The target is dynein light chain.

Target sequence: MATTKTEAKEKLDAQVKSVDMSDEMQMEAIEVAQEAMSKYSIEKDIAMHIKKTFDERKGPTWHCIVGRNFGSFVTHETKHFIYFYLGHCAILLFKTQ

Starting minibinder sequence: MARVFPIEFPNGEEGVFVADEKAGIIEIEPDLDDEEYRVVLNAKTGEVKVYDEDDNLVLSEKQ

A model of the two together, with the target as the first chain:
Amino acid sequence: MATTKTEAKEKLDAQVKSVDMSDEMQMEAIEVAQEAMSKYSIEKDIAMHIKKTFDERKGPTWHCIVGRNFGSFVTHETKHFIYFYLGHCAILLFKTQ
Amino acid sequence: MARVFPIEFPNGEEGVFVADEKAGIIEIEPDLDDEEYRVVLNAKTGEVKVYDEDDNLVLSEKQ
């Protein structure tokens, strides 16, 4: 019986702005970011949590940029990329070789 | 090693960027309604440069 889904006590809604990755990976990035924001309030710690989690799960090397009121994306070549808003944060997560 | 780049834009907006040193040069274009900036992060050296829409250097820092 899998009808009971999450109790999203502090779950923030994600607004995906740009993505170049699988749907599964997109969902995982958002979930990790939600977890990071539930545990940390400082953007540095949020970004580090997301980056380190993805390095461990998906292999190096991932880079995460967290900012406020920031709607840009990285302008270099990458094969795995997502840019989204979560709460008041703009989050860019991408992989390089 | 991850480097941390706290940035305060001339229009008062703020950001904190964390990137692995192996990312090299990262160019970011913030989407601000009233202002257009280009941010160049050197993840290897810790240098941050911000240019305005006329390519004038308006911020230069090293982390």
């Amino acid at each position: 019986m899998a009808t009971t889904k999450t109790e999203a006590k502090e779950k923030l809604d994600a607004q995906v702005k740009s993505v170049d990755m699988s749907d599964e990976m997109q969902m995982e990035a958002i979930e990790v970011a939600q977890e990071a924001m539930s545990k940390y309030s400082i953007e540095k710690d949020i970004a580090m949590h997301i980056k380190k989690t993805f390095d461990e799960r998906k292999g190096p090397t991932w880079h995460c940029i967290v900012g406020r009121n920031f709607g840009s994306f990285v302008t270099h070549e990458t094969k795995h990329f997502i840019y989204f808003y979560l709460g008041h944060c703009a989050i860019l997560l991408f992989k390089t070789q | 090693m991850a480097r941390v780049f706290p940035i305060e834009f001339p229009n008062g907006e703020e950001g904190v960027f964390v990137a692995d040193e192996k990312a090299g040069i990262i160019e970011i274009e913030p989407d601000l309604d009233d202002e257009e900036y280009r941010v160049v992060l050197n993840a290897k050296t810790g240098e941050v440069k911000v240019y305005d829409e006329d390519d004038n250097l308006v911020l230069s820092e090293k982390q």

Every structure and outcome here comes from computed predictions, not from measurements of binding.

## Position 23

What does Ala23Asp do in a loop of the binder?

Predicted affinity decreases, so the starting design remains the incumbent, the best so far. Ala23 rests against the target's His63, whereas the mutant cannot be placed reliably on the target. A charged group may be unwelcome where a methyl fits, but there are no new contacts to confirm this.

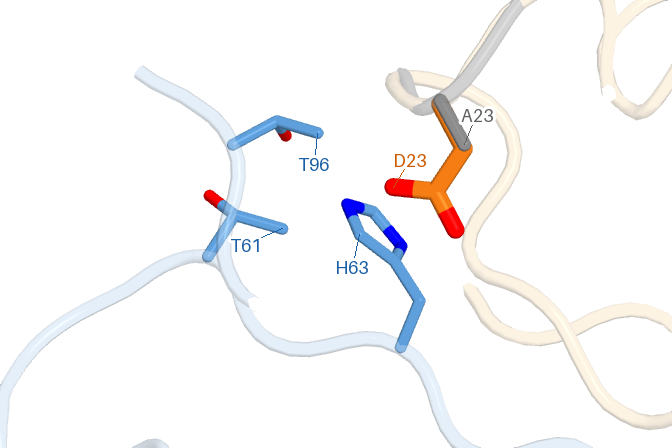
Ala23Asp overlaid on the incumbent's pose, with the old side chain gray, the new one orange and target Thr61, His63 and Thr96 blue. Only one of the repeated predictions is pictured each time, with dashes for its possible hydrogen bonds; only those that persist from model to model count as bonds in the text.

## Position 15

What happens when Gly15Leu adds a side chain to the binder's second strand?

Predicted binding is stronger, and the mutant becomes the incumbent. Glycine only grazes the target's Val66 and Gly67, while leucine lies against its Phe70. Binder Leu32 also reaches that ring, binder Ile26 meets target Phe94, and binder Asp31 gains a backbone hydrogen bond with target Gly71. Covering an aromatic ring with nonpolar side chains probably contributes to the gain.

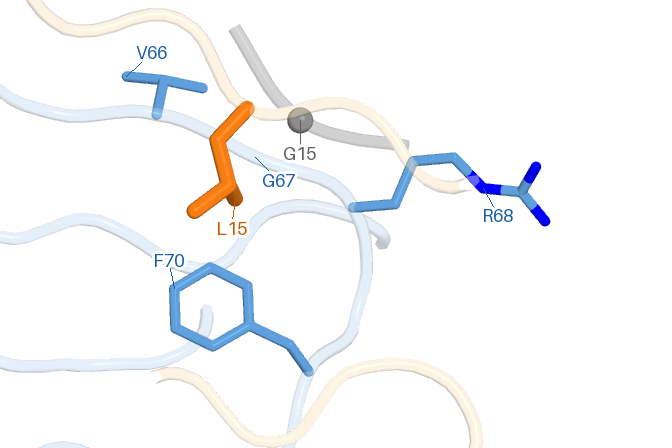
Gly15Leu beside target Val66, Gly67, Arg68 and Phe70.

## Position 19

How does Ala19Ile fare, farther along the same strand?

Predicted affinity increases greatly, and the swap is kept. Both residues touch the target's His63, but the larger, branched isoleucine plausibly covers more of the ring. Binder Asp20 also settles against target Lys51, and the contact with target Phe94 passes from binder Ile26 to Ile28.

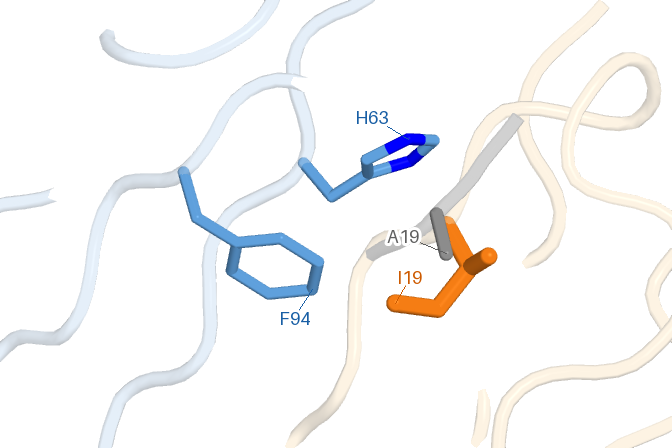
Ala19Ile with target His63 and Phe94.

## Position 29

What follows from Glu29Thr in the binder's third strand?

The mutant is far inferior by the score and is dropped. Glu29 only brushes the target's Ser72, Phe73 and Val74, yet with threonine there is no dependable model of the complex. Such light contacts do not explain so large a loss.

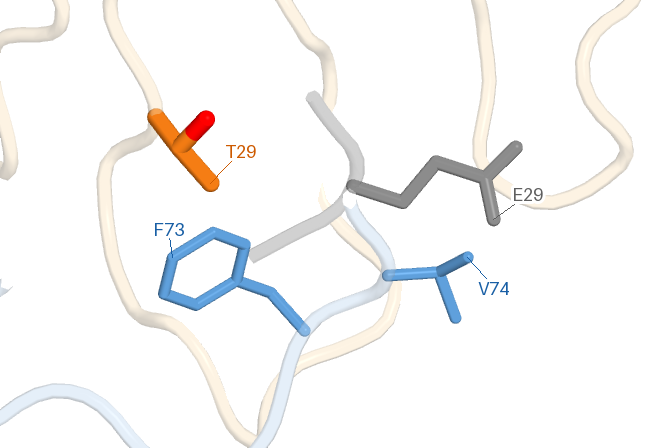
Glu29Thr overlaid on the incumbent's pose, near target Phe73 and Val74.

## Position 4

What does one extra carbon, through Val4Leu, do in the binder's first strand?

Predicted binding is much weaker, so valine stays. Leucine still touches the target's Lys44, but the binder shifts. Its Asp20 loses the salt bridge to target Lys51, its Ala2 leaves target Met48, and its Glu14 approaches the like-charged target Glu43. A new salt bridge from binder Glu13 to target Arg68 apparently cannot compensate. The longer side chain seems to fit only by displacing the rest of the interface.

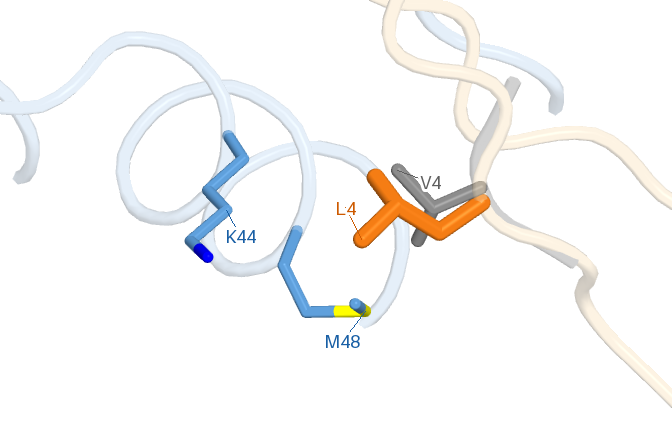
Val4Leu beside target Lys44 and Met48.

## Position 14

How does the binder's second strand take a large aromatic ring, with Glu14Trp?

Predicted affinity is about the same, and the incumbent stands. Glutamate skims the target's Gly67 and Arg68, while tryptophan lies against both and reaches target Glu43. Added contact here brings no evident benefit, perhaps because these polar surroundings offer a ring little nonpolar surface.

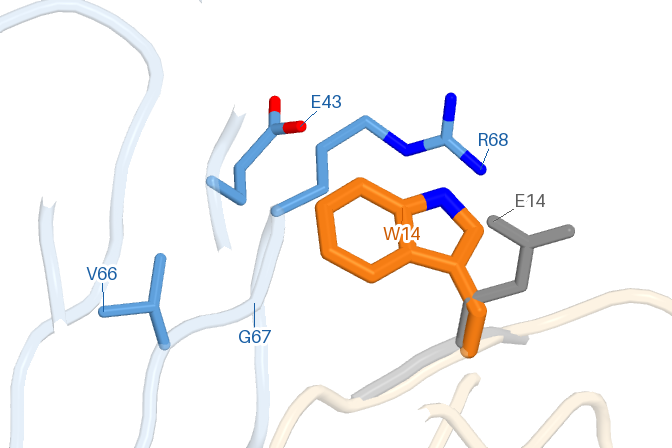
Glu14Trp with target Glu43, Val66, Gly67 and Arg68.

## Position 29 with methionine

What about Glu29Met, which keeps a long side chain in the binder's third strand but removes the charge?

Predicted affinity is far lower, and glutamate is retained. Its faint contacts with target Ser72, Phe73 and Val74 give way to an uncertain placement of the whole binder. Length alone does not appear to replace glutamate, though the contacts leave the reason open.

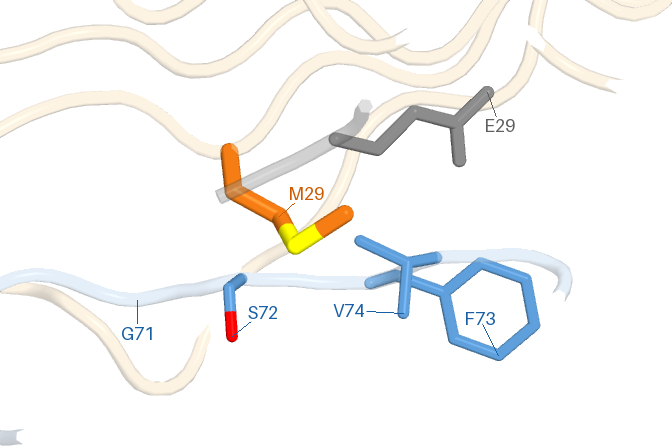
Glu29Met overlaid on the incumbent's pose, near target Gly71, Ser72, Phe73 and Val74.

## Positions 18 and 20

What if Val18Leu and Asp20Glu lengthen two side chains of the binder's second strand together?

The mutant is inferior by the score, and neither swap is kept. Like valine, Leu18 touches target Ala47, Met48 and Lys51 and forms a backbone hydrogen bond with target Cys64. Glu20 preserves the salt bridge to target Lys51 and adds packing against target His63. Binder Val16 and Ile19 gain contacts with target Glu43 and Phe94 respectively, but binder Ala2 loses target Met48. Crowding beside the target's helix is possible, although neither swap can be blamed alone.

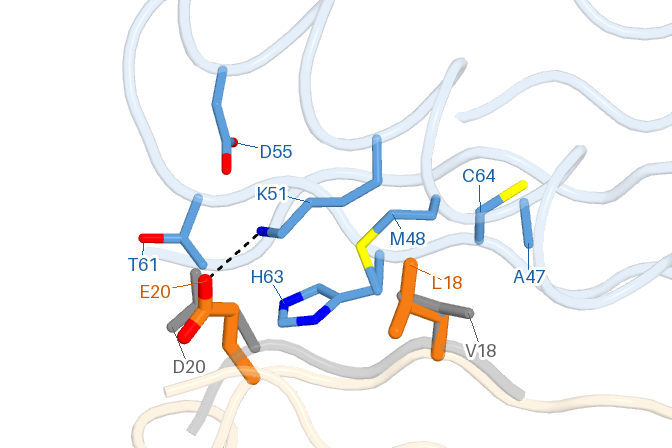
Val18Leu and Asp20Glu among target Ala47, Met48, Lys51, Asp55, Thr61, His63 and Cys64.

## Positions 30 and 36

What comes of pairing Pro30Ala in the binder's third strand with Glu36Lys in its fourth?

Predicted affinity is higher, and both swaps enter the incumbent. Proline leans on target Phe73, whereas alanine only grazes target Gly71 and Ser72. Position 36 has no consistent target contact either way. Binder Ala2 gains target Lys51, binder Ile26 regains target Phe94, and binder Ile28 moves from that ring to target Ile65, while binder Asp31 loses a backbone hydrogen bond with target Ser72. Removing proline may make the strand more regular, but the charge reversal could matter too.

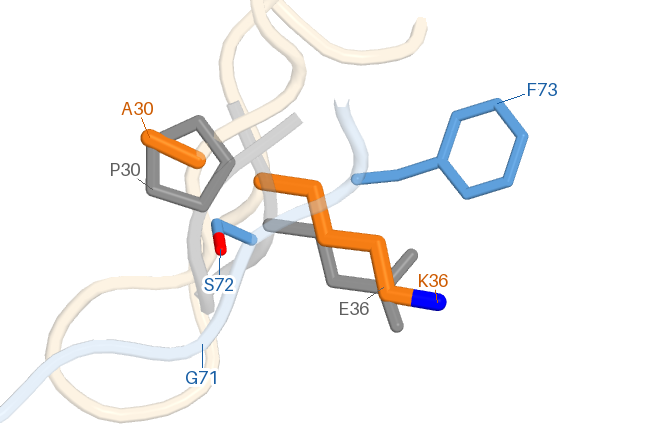
Pro30Ala and Glu36Lys, with target Gly71, Ser72 and Phe73.

## Position 27

Does Glu27Leu, in the binder's third strand, make a difference?

Predicted binding is essentially unchanged, and the swap is not adopted. Both side chains make only glancing contact with the target's Phe73, so leucine probably has little chance to bury its nonpolar surface.

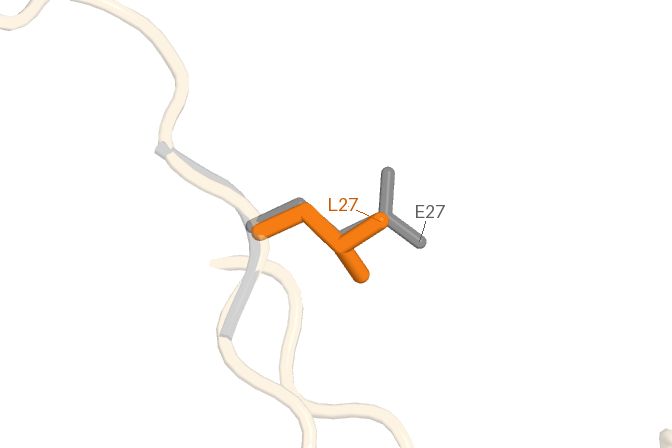
Glu27Leu, with no target residue near enough to be drawn.

## Positions 18 and 19

How do Val18Ile and Ile19Thr act together in the binder's second strand?

Predicted affinity decreases sharply, leaving the incumbent in place. Ile18 keeps valine's contacts, and Thr19 still touches target His63 while adding a hydrogen bond to it. Binder Leu15 reaches target Ile65 and binder Ile26 reaches His63, but binder Asp20 loses its backbone hydrogen bond to that histidine and binder Ala2 leaves target Lys51. Reduced nonpolar cover from position 19 could be responsible, though the two swaps are not separated here.

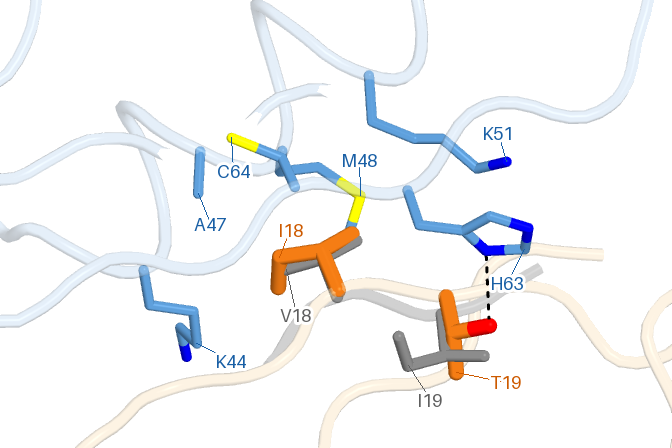
Val18Ile and Ile19Thr with target Lys44, Ala47, Met48, Lys51, His63 and Cys64.

## Position 29 with serine

What does a small polar residue do in the binder's third strand, through Glu29Ser?

Predicted binding is weaker, so Glu29 remains. In the current incumbent its backbone hydrogen-bonds with that of target Phe73, whereas serine merely brushes target Ser72 and Phe73. Since threonine and methionine also lose ground in an earlier incumbent, glutamate may help position this strand indirectly.

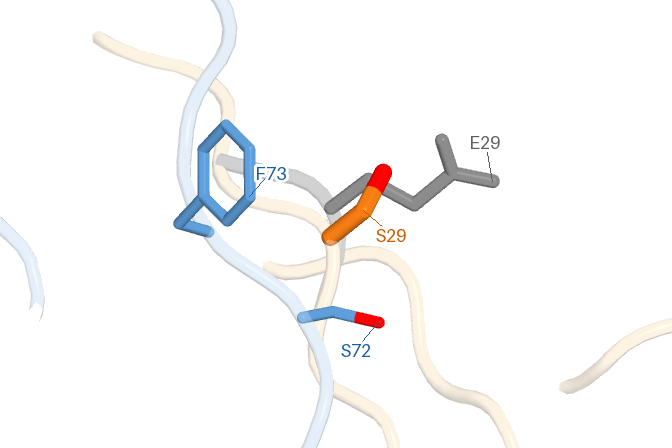
Glu29Ser beside target Ser72 and Phe73.

## Position 15 with serine

What is the effect of Leu15Ser in the binder's second strand?

Predicted affinity is lower, and leucine stays. Serine gives up the contact with target Phe70 and only skims target Ile65, Val66, Gly67 and Phe73. Binder Ile28 also loses target Val74. Together with the glycine comparison, this suggests that position 15 needs enough nonpolar reach to meet the Phe70 ring.

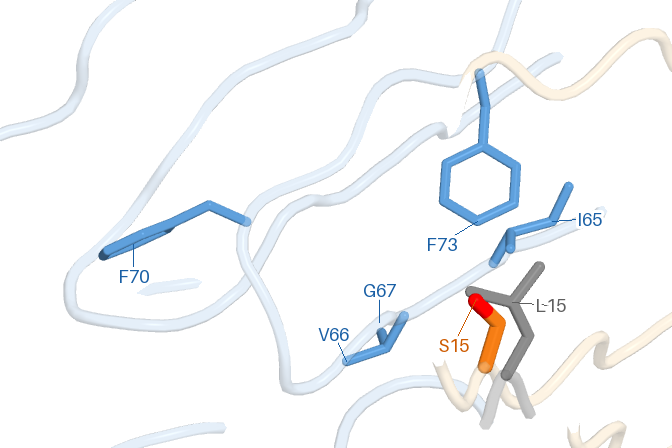
Leu15Ser with target Ile65, Val66, Gly67, Phe70 and Phe73.

## Position 19 with alanine

What happens when Ile19Ala restores the starting residue in the binder's second strand?

By the score this mutant is far inferior, and isoleucine is retained. Alanine scarcely reaches target His63. Binder Ile26 trades target Phe94 for that histidine, and binder Leu15 gains target Ile65. The large effect in both directions supports the idea that nonpolar bulk against His63 matters.

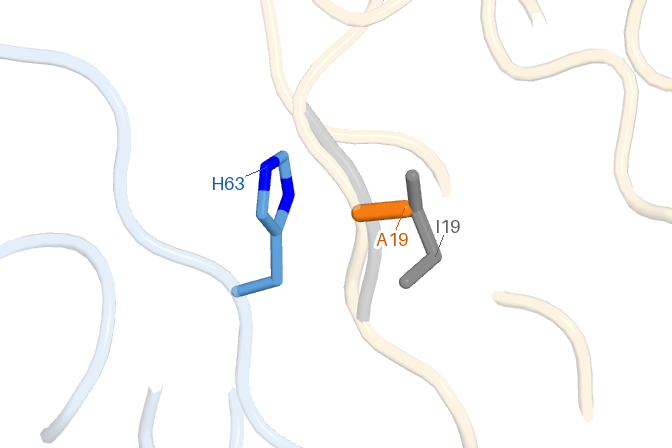
Ile19Ala beside target His63.

## Position 20

How does Asp20Asn, which removes a charge from the binder's second strand, compare?

Predicted affinity decreases, and aspartate stays. Asparagine keeps the contacts with target Lys51 and Thr61 and the backbone hydrogen bond to target His63. It also replaces a like-charge encounter with target Asp55 by a hydrogen bond. However, the Lys51 salt bridge disappears, and binder Ile26 leaves target Phe94. The salt bridge seems worth more than relief from the nearby repulsion.

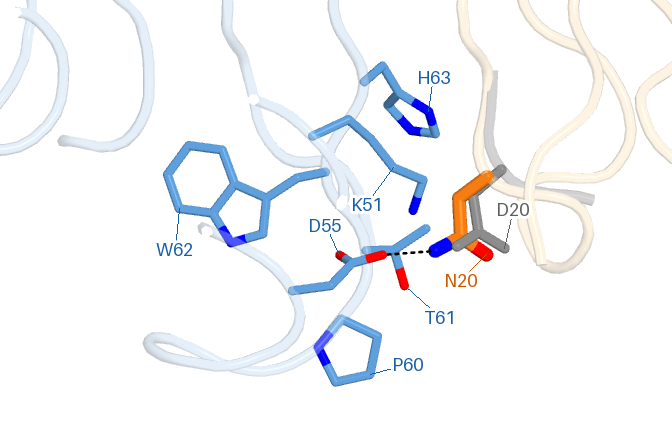
Asp20Asn among target Lys51, Asp55, Thr61 and His63.

## Position 18

What does Val18Ser do where the binder's second strand faces the target's helix?

Predicted binding is far weaker, and the swap is discarded. Serine retains target Ala47 and the backbone hydrogen bond with target Cys64, but loses target Met48 and Lys51. Binder Val4 replaces Ala2 against Met48, while binder Leu15 and Val16 gain target Ile65 and Glu43 respectively. A small polar side chain probably leaves valine's nonpolar niche underfilled.

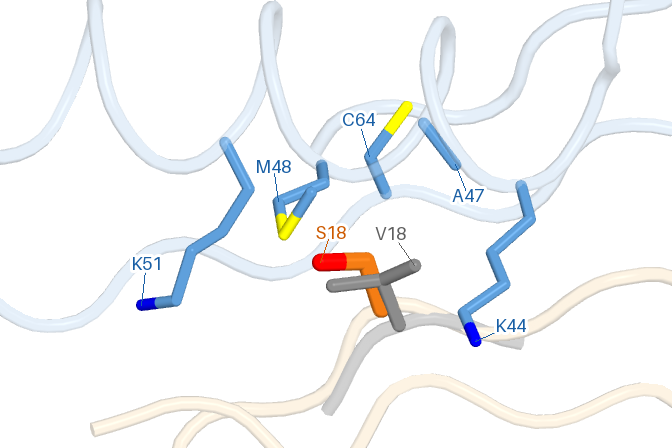
Val18Ser with target Lys44, Ala47, Met48, Lys51 and Cys64.

## Position 32

What results from Leu32Gln in the binder's third strand?

The mutant is inferior by the score, so leucine remains. Leu32 lies against target Phe70, whereas glutamine only grazes target Arg68, Asn69 and Phe70. Binder Ile28 also loses target Val74, and binder Glu29 loses its backbone hydrogen bond with target Phe73. A polar amide likely suits the Phe70 ring less well, loosening the strand.

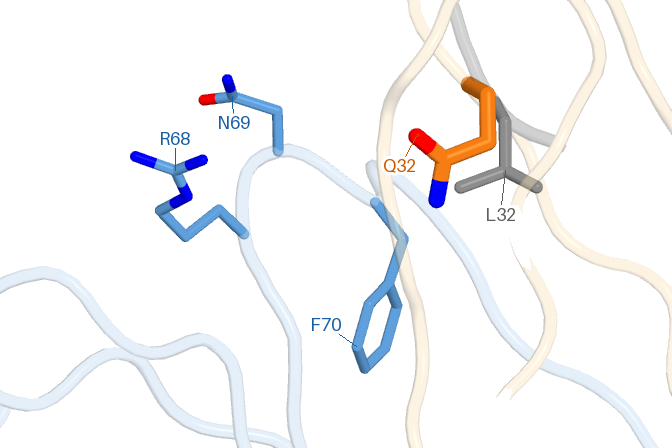
Leu32Gln beside target Arg68, Asn69 and Phe70.

## The resulting design

Which design comes out best?

It carries Gly15Leu, Ala19Ile, Pro30Ala and Glu36Lys. Its interface is modelled with confidence, and its predicted affinity is far higher than that of the start.

Final sequence: MARVFPIEFPNGEELVFVIDEKAGIIEIEADLDDEKYRVVLNAKTGEVKVYDEDDNLVLSEKQ

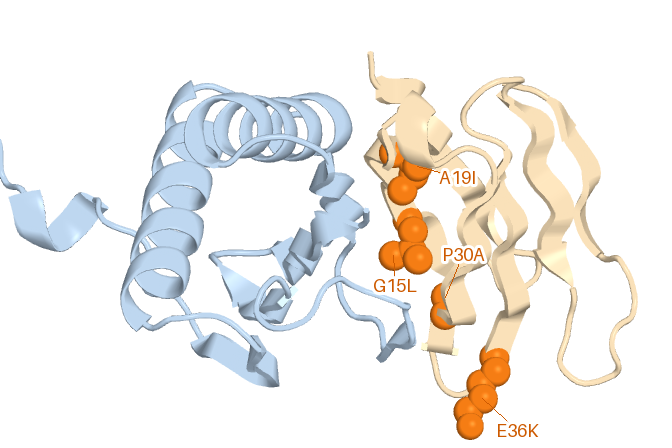
The final complex, with the target pale blue, the binder pale orange and side chains that differ from the start as orange spheres.

## The target's preferences

What does this target want from a binder?

The predictions favor two binder strands held by backbone hydrogen bonds: Val16 and Val18 to target Val66 and Cys64, and Glu29 and Asp31 to target Phe73 and Gly71. Around these they favor nonpolar side chains of fitting size: isoleucine at 19 against target His63, leucines at 15 and 32 against target Phe70, and compact valines at 4 and 18 against the target's helix. Binder Phe17, Ile26 and Ile28 add nonpolar contacts, though none is varied.

They also favor aspartate at 20, paired with target Lys51, and glutamate at 29, for less clear reasons. Binder Ala30 and Lys36 are supported only as a pair, and nonpolar swaps at 14 and 27 bring no evident gain. The changes to avoid, on these predictions, are small or polar residues at binder positions 15, 18 and 19, glutamine at 32, leucine at 4, aspartate at 23, and loss of the acidic residue at 20 or 29.